Engineer: The starting design is an 85-residue minibinder against the SlyX protein from Alphaproteobacteria. How does it sit?

Target: MTEIEEKLAHLIRTVDDLSDVIARQDRELDRLRVRVEMLLAREAARQGESDGGVILGDERPPHY

Starting design: SDEEVERISRRILSLLERISRSRGDERQRLIEELRDALREFVSSDPSPGQARELADAIRRMASEEPNGDIKALFEAAAEIPKKAA

Analyst: All structures and changes in binding here come from computation, with nothing measured. Binder helices 2 and 4 lie against a helical stretch of the target. On helix 4, Ala72, Leu73 and Ile80 cover a nonpolar stripe formed by target Leu11, Ile12, Val15, Leu18 and Ile22. Helix 2 is more polar: its Arg35, Gln28 and Arg27 pair with target Asp16, Ser19 and Asp26, respectively. Each trial is compared with the reference, meaning the best design so far.

Engineer: What does Ile70Trp do in helix 4?

Analyst: Predicted affinity is lower. Binder Ile70 only grazes target Ile22, and the tryptophan variant cannot be placed reliably. The broad indole ring may be hard to accommodate there, though no new contacts are available to confirm that.

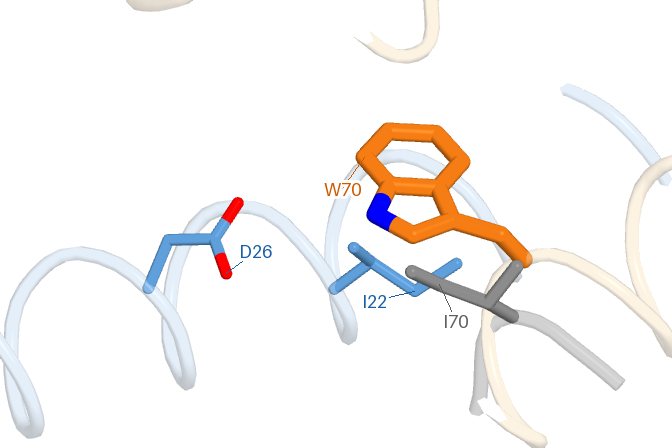
Ile70Trp is shown with target Ile22 and Asp26, with the old side chain gray, the new one orange and target residues blue. Dashes in these pictures mark polar contacts in a single prediction; the text goes by what most predictions agree on, which may be fewer bonds.

Engineer: And Arg35His, in helix 2?

Analyst: That lowers predicted affinity. Binder Arg35 rests against target Ile12 and forms a salt bridge with target Asp16. The variant's binding geometry is uncertain, but histidine is shorter and mostly neutral, so it probably cannot supply the same reach and charge.

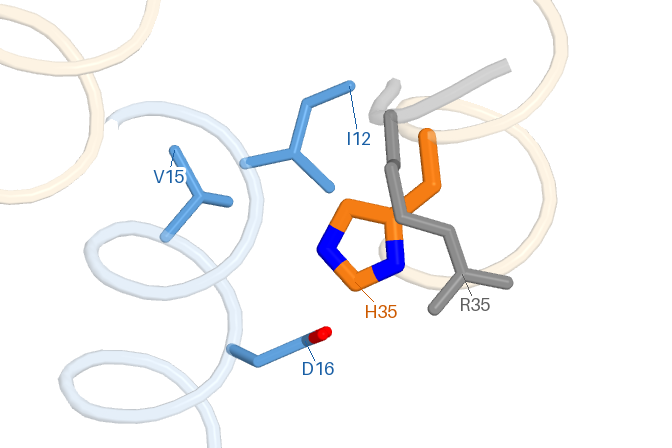
Arg35His is shown with target Ile12, Val15 and Asp16.

Engineer: How does Gln28Asn fare in the same helix?

Analyst: Affinity is predicted to be lower. Binder Gln28 hydrogen-bonds to the side chain and backbone of target Ser19 and leans on target Ala23. There is no dependable structure for the variant. Asparagine keeps the amide but is a methylene shorter, which could leave those partners out of reach.

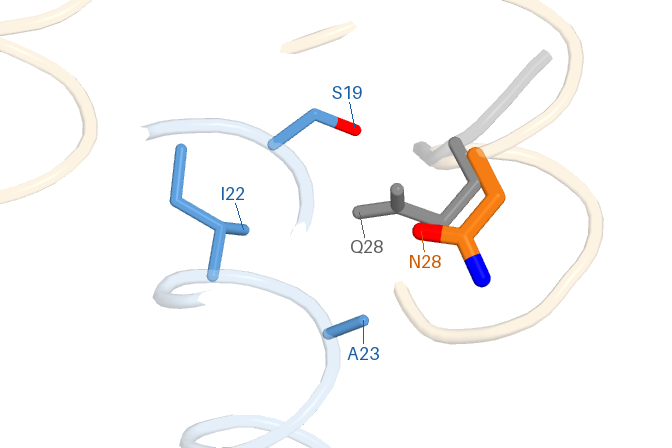
Gln28Asn is shown with target Ser19, Ile22 and Ala23.

Engineer: What about Gly24Arg, in the loop before helix 2?

Analyst: Predicted affinity is far lower. The backbone of binder Gly24 hydrogen-bonds to target Asp26, while the arginine's placement is unresolved. Glycine allows backbone shapes that other residues find costly, so replacing it may disturb the loop.

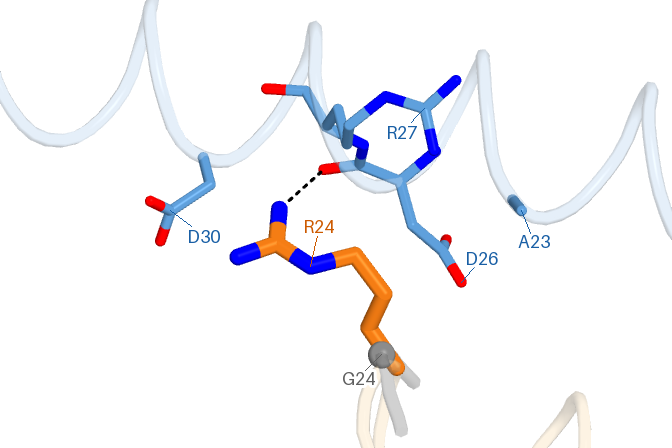
Gly24Arg is shown with target Ala23, Asp26, Arg27 and Asp30.

Engineer: What happens with Arg35Asn?

Analyst: This mutation gives lower predicted affinity, with no trustworthy arrangement of the complex. A short, neutral amide cannot reproduce the salt bridge to target Asp16 and offers less surface to target Ile12. Together with the histidine result, this suggests that length, charge or both matter here.

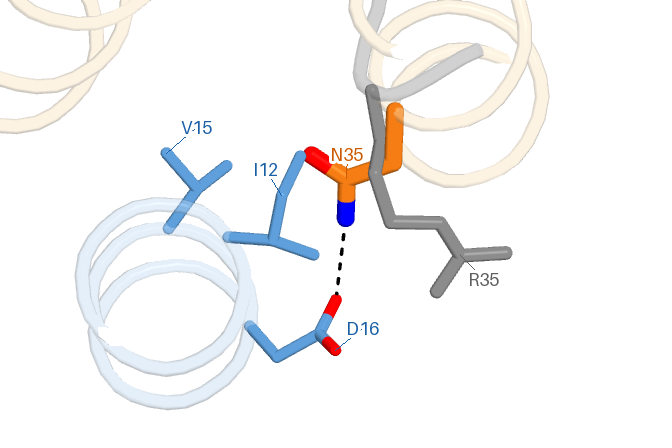
Arg35Asn is shown with target Ile12, Val15 and Asp16.

Engineer: And Leu73Ser, in helix 4?

Analyst: Computed affinity is much lower. Binder Leu73 nestles among target Val15, Leu18 and Ile22, within the nonpolar stripe. How the variant would sit is unclear, but a small, polar serine would probably leave that patch poorly covered and give up much of the benefit of excluding water.

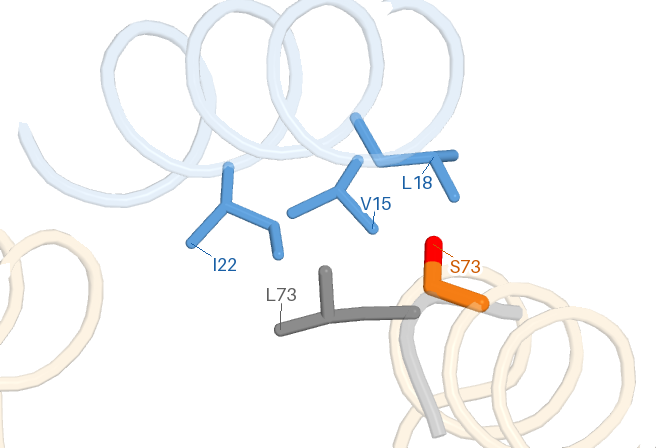
Leu73Ser is overlaid on the earlier design's pose, with target Val15, Leu18 and Ile22.

Engineer: What does Ile70Phe give?

Analyst: Lower predicted affinity. The reference has a light touch between binder Ile70 and target Ile22, and the variant yields no reliable contacts to compare. Both phenylalanine and tryptophan fall short, which suggests that aromatic bulk is a poor fit at this position.

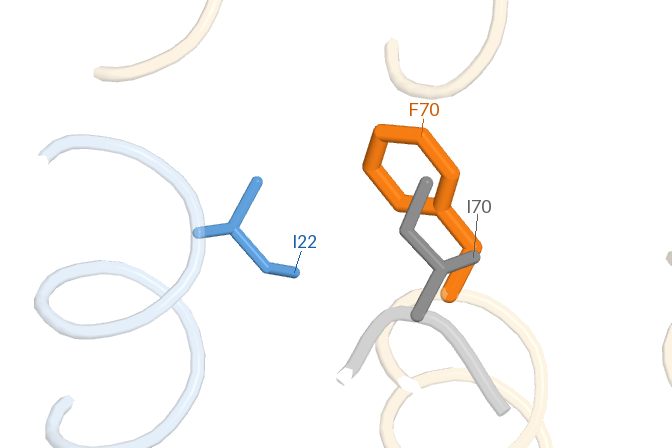
Ile70Phe is shown with target Ile22.

Engineer: How about its neighbor, Asp69Pro?

Analyst: Predicted affinity is far higher, and this variant becomes the reference. Binder Asp69, in helix 4, lies against target Val21 and hydrogen-bonds to target Gln25. Proline gives up that bond and packs against both residues, while binder Ile31 gains contact with target Ile22. Removing a charge beside a valine may make burial easier. Proline can also suit the beginning of a helix and may steady the backbone, but the trial does not separate these effects.

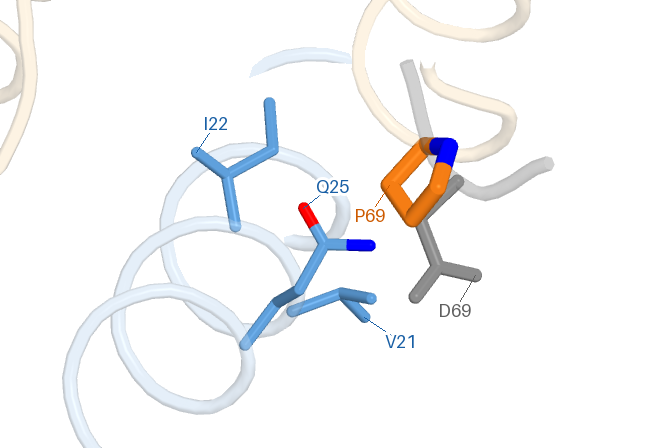
Asp69Pro is shown with target Val21, Ile22 and Gln25.

Engineer: With Pro69 in the binder, what does Lys83Leu do?

Analyst: It takes predicted affinity higher, so the reference now carries Asp69Pro/Lys83Leu. Binder Lys83, at the far end of helix 4, holds a positive charge near target Lys7. Leucine removes that charge and settles against target Lys7, Leu8 and Leu11. Less repulsion and more nonpolar packing are both plausible reasons. Elsewhere, binder Ile80 picks up target Leu8 and binder Arg23 regains its starting salt bridge to target Asp30, while binder Ile31 loses target Ile22.

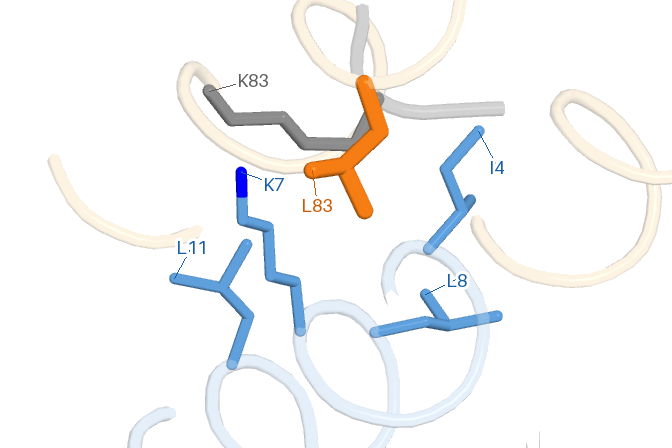
Lys83Leu is shown with target Ile4, Lys7, Leu8 and Leu11.

Engineer: How does Ile70Leu compare?

Analyst: Predicted affinity is about the same, and isoleucine stays. In this reference, binder Ile70 sits against target Ile22, and leucine does likewise. An aliphatic side chain of equal size appears acceptable, although the aromatic trials use an earlier reference and are not strictly comparable.

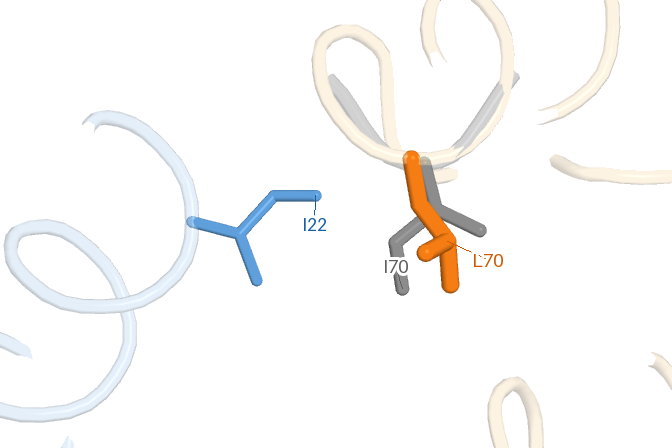
Ile70Leu is shown with target Ile22.

Engineer: What does Gly24Arg do on this reference?

Analyst: Modelled affinity is lower. The backbone hydrogen bond from binder Gly24 to target Asp26 disappears. The arginine lies against target Asp26 and Arg27 and forms a salt bridge with target Asp30, but binder Arg23 loses its own bridge to that aspartate. The new ion pair thus only replaces an old one. A setback on both references supports the idea that this loop favors glycine's backbone geometry.

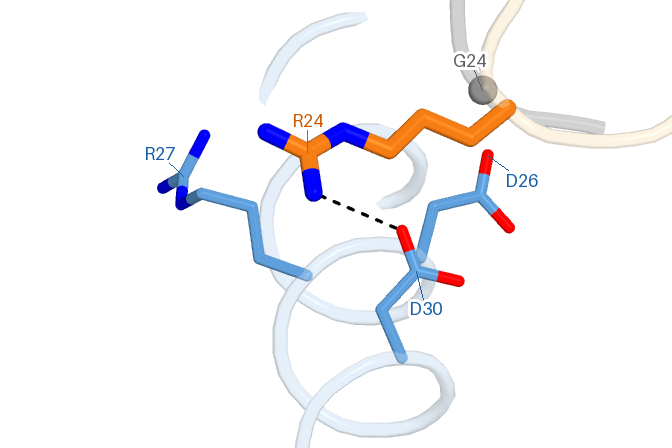
Gly24Arg is shown with target Asp26, Arg27 and Asp30.

Engineer: And Arg23Gln, in the same loop?

Analyst: There is little change in predicted affinity, so the reference stands. Binder Arg23 pairs with target Asp30 but also sits near the positive target Arg33. Glutamine has neither interaction and just brushes target Asp26. Losing an attraction and a repulsion together may roughly cancel.

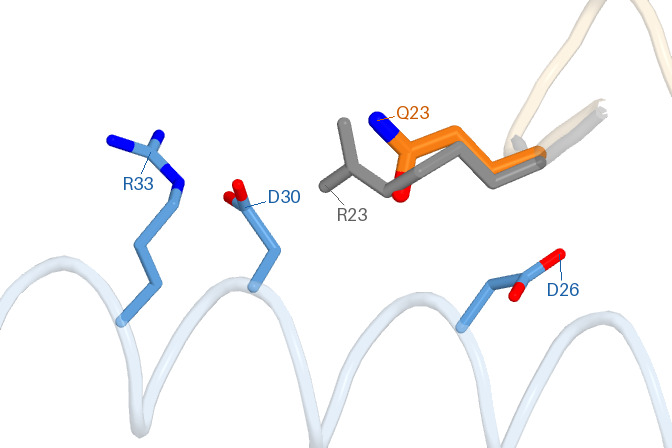
Arg23Gln is shown with target Asp26, Asp30 and Arg33.

Engineer: What comes of Arg27Asn, in binder helix 2?

Analyst: Predicted affinity comes out lower. Binder Arg27 forms a salt bridge with target Asp26, whereas asparagine makes only a glancing contact with target Ile22. Binder Arg23 switches from target Asp30 to Asp26, apparently without making up the loss. That acidic site seems better served by a long, positive side chain on the helix.

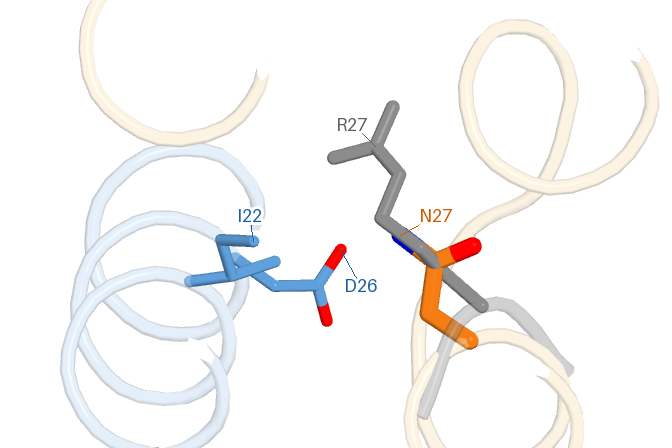
Arg27Asn is shown with target Ile22 and Asp26.

Engineer: How about Glu79Ser, in helix 4?

Analyst: It leaves predicted affinity essentially level and is not kept. Glutamate and serine both contact target Leu11, which offers no partner for a charge, so the carboxylate probably adds little. Binder Arg23 also loses its bridge to target Asp30 with no evident net cost.

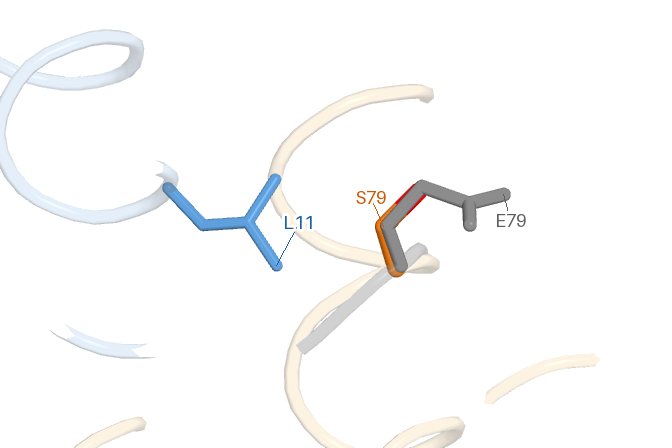
Glu79Ser is shown with target Leu11.

Engineer: What does Ile80Phe do?

Analyst: Expected affinity is about unchanged, and the reference keeps isoleucine. Binder Ile80 touches target Leu8 and Leu11. Phenylalanine retains these and extends to target Ile12 and Val15, while binder Ile31 gains target Ile22. The contacts do not explain why the broader packing brings no benefit.

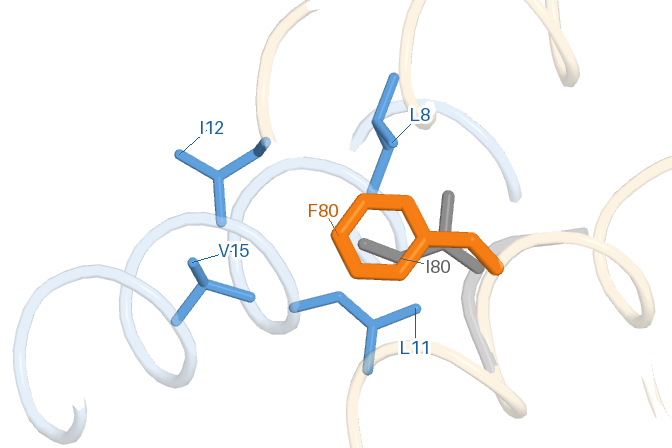
Ile80Phe is shown with target Leu8, Leu11, Ile12 and Val15.

Engineer: And Arg23Glu?

Analyst: Predicted affinity holds roughly steady, so arginine remains. Binder Arg23 pairs with target Asp30 near the like-charged target Arg33, and glutamate pairs with Arg33 instead. The target offers both charges here, which may be why positive, neutral and negative side chains fare alike.

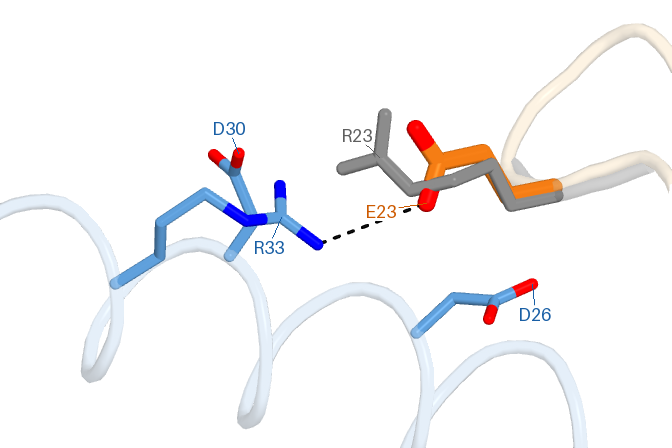
Arg23Glu is shown with target Asp26, Asp30 and Arg33.

Engineer: Which design ranks best overall?

Analyst: The Asp69Pro/Lys83Leu variant, with far higher predicted affinity than the start and a confidently modelled interface.

Its sequence is: SDEEVERISRRILSLLERISRSRGDERQRLIEELRDALREFVSSDPSPGQARELADAIRRMASEEPNGPIKALFEAAAEIPKLAA

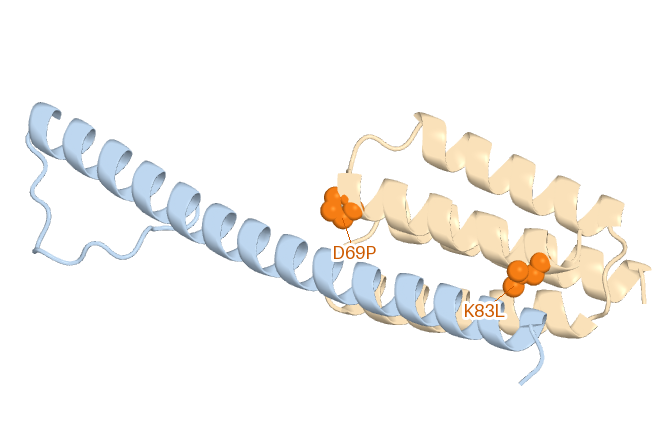
The whole final complex is shown with the target pale blue, the binder pale orange and the side chains of Asp69Pro/Lys83Leu as orange spheres.

Engineer: What does this target want from a binder?

Analyst: The predictions favor nonpolar cover from helix 4 along the target's stripe. Binder Leu73 fills the patch at target Val15, Leu18 and Ile22. At one end, binder Pro69 meets target Val21 and Gln25, and at the other, binder Leu83 meets target Lys7, Leu8 and Leu11. Alongside, they favor long polar side chains on helix 2: binder Arg27 and Arg35 for target Asp26 and Asp16, and binder Gln28 for target Ser19. In the adjoining binder loop, glycine is preferred to arginine at 24.

On the binder, the predictions disfavor shortening those polar side chains, as well as serine at 73, aromatic rings at 70, aspartate at 69 and lysine at 83. Positions 23, 79 and 80 tolerate the mutations tried, and 70 accepts leucine. Added contacts alone do not ensure higher predicted affinity, so each mutation is best judged by what it displaces as well as what it gains.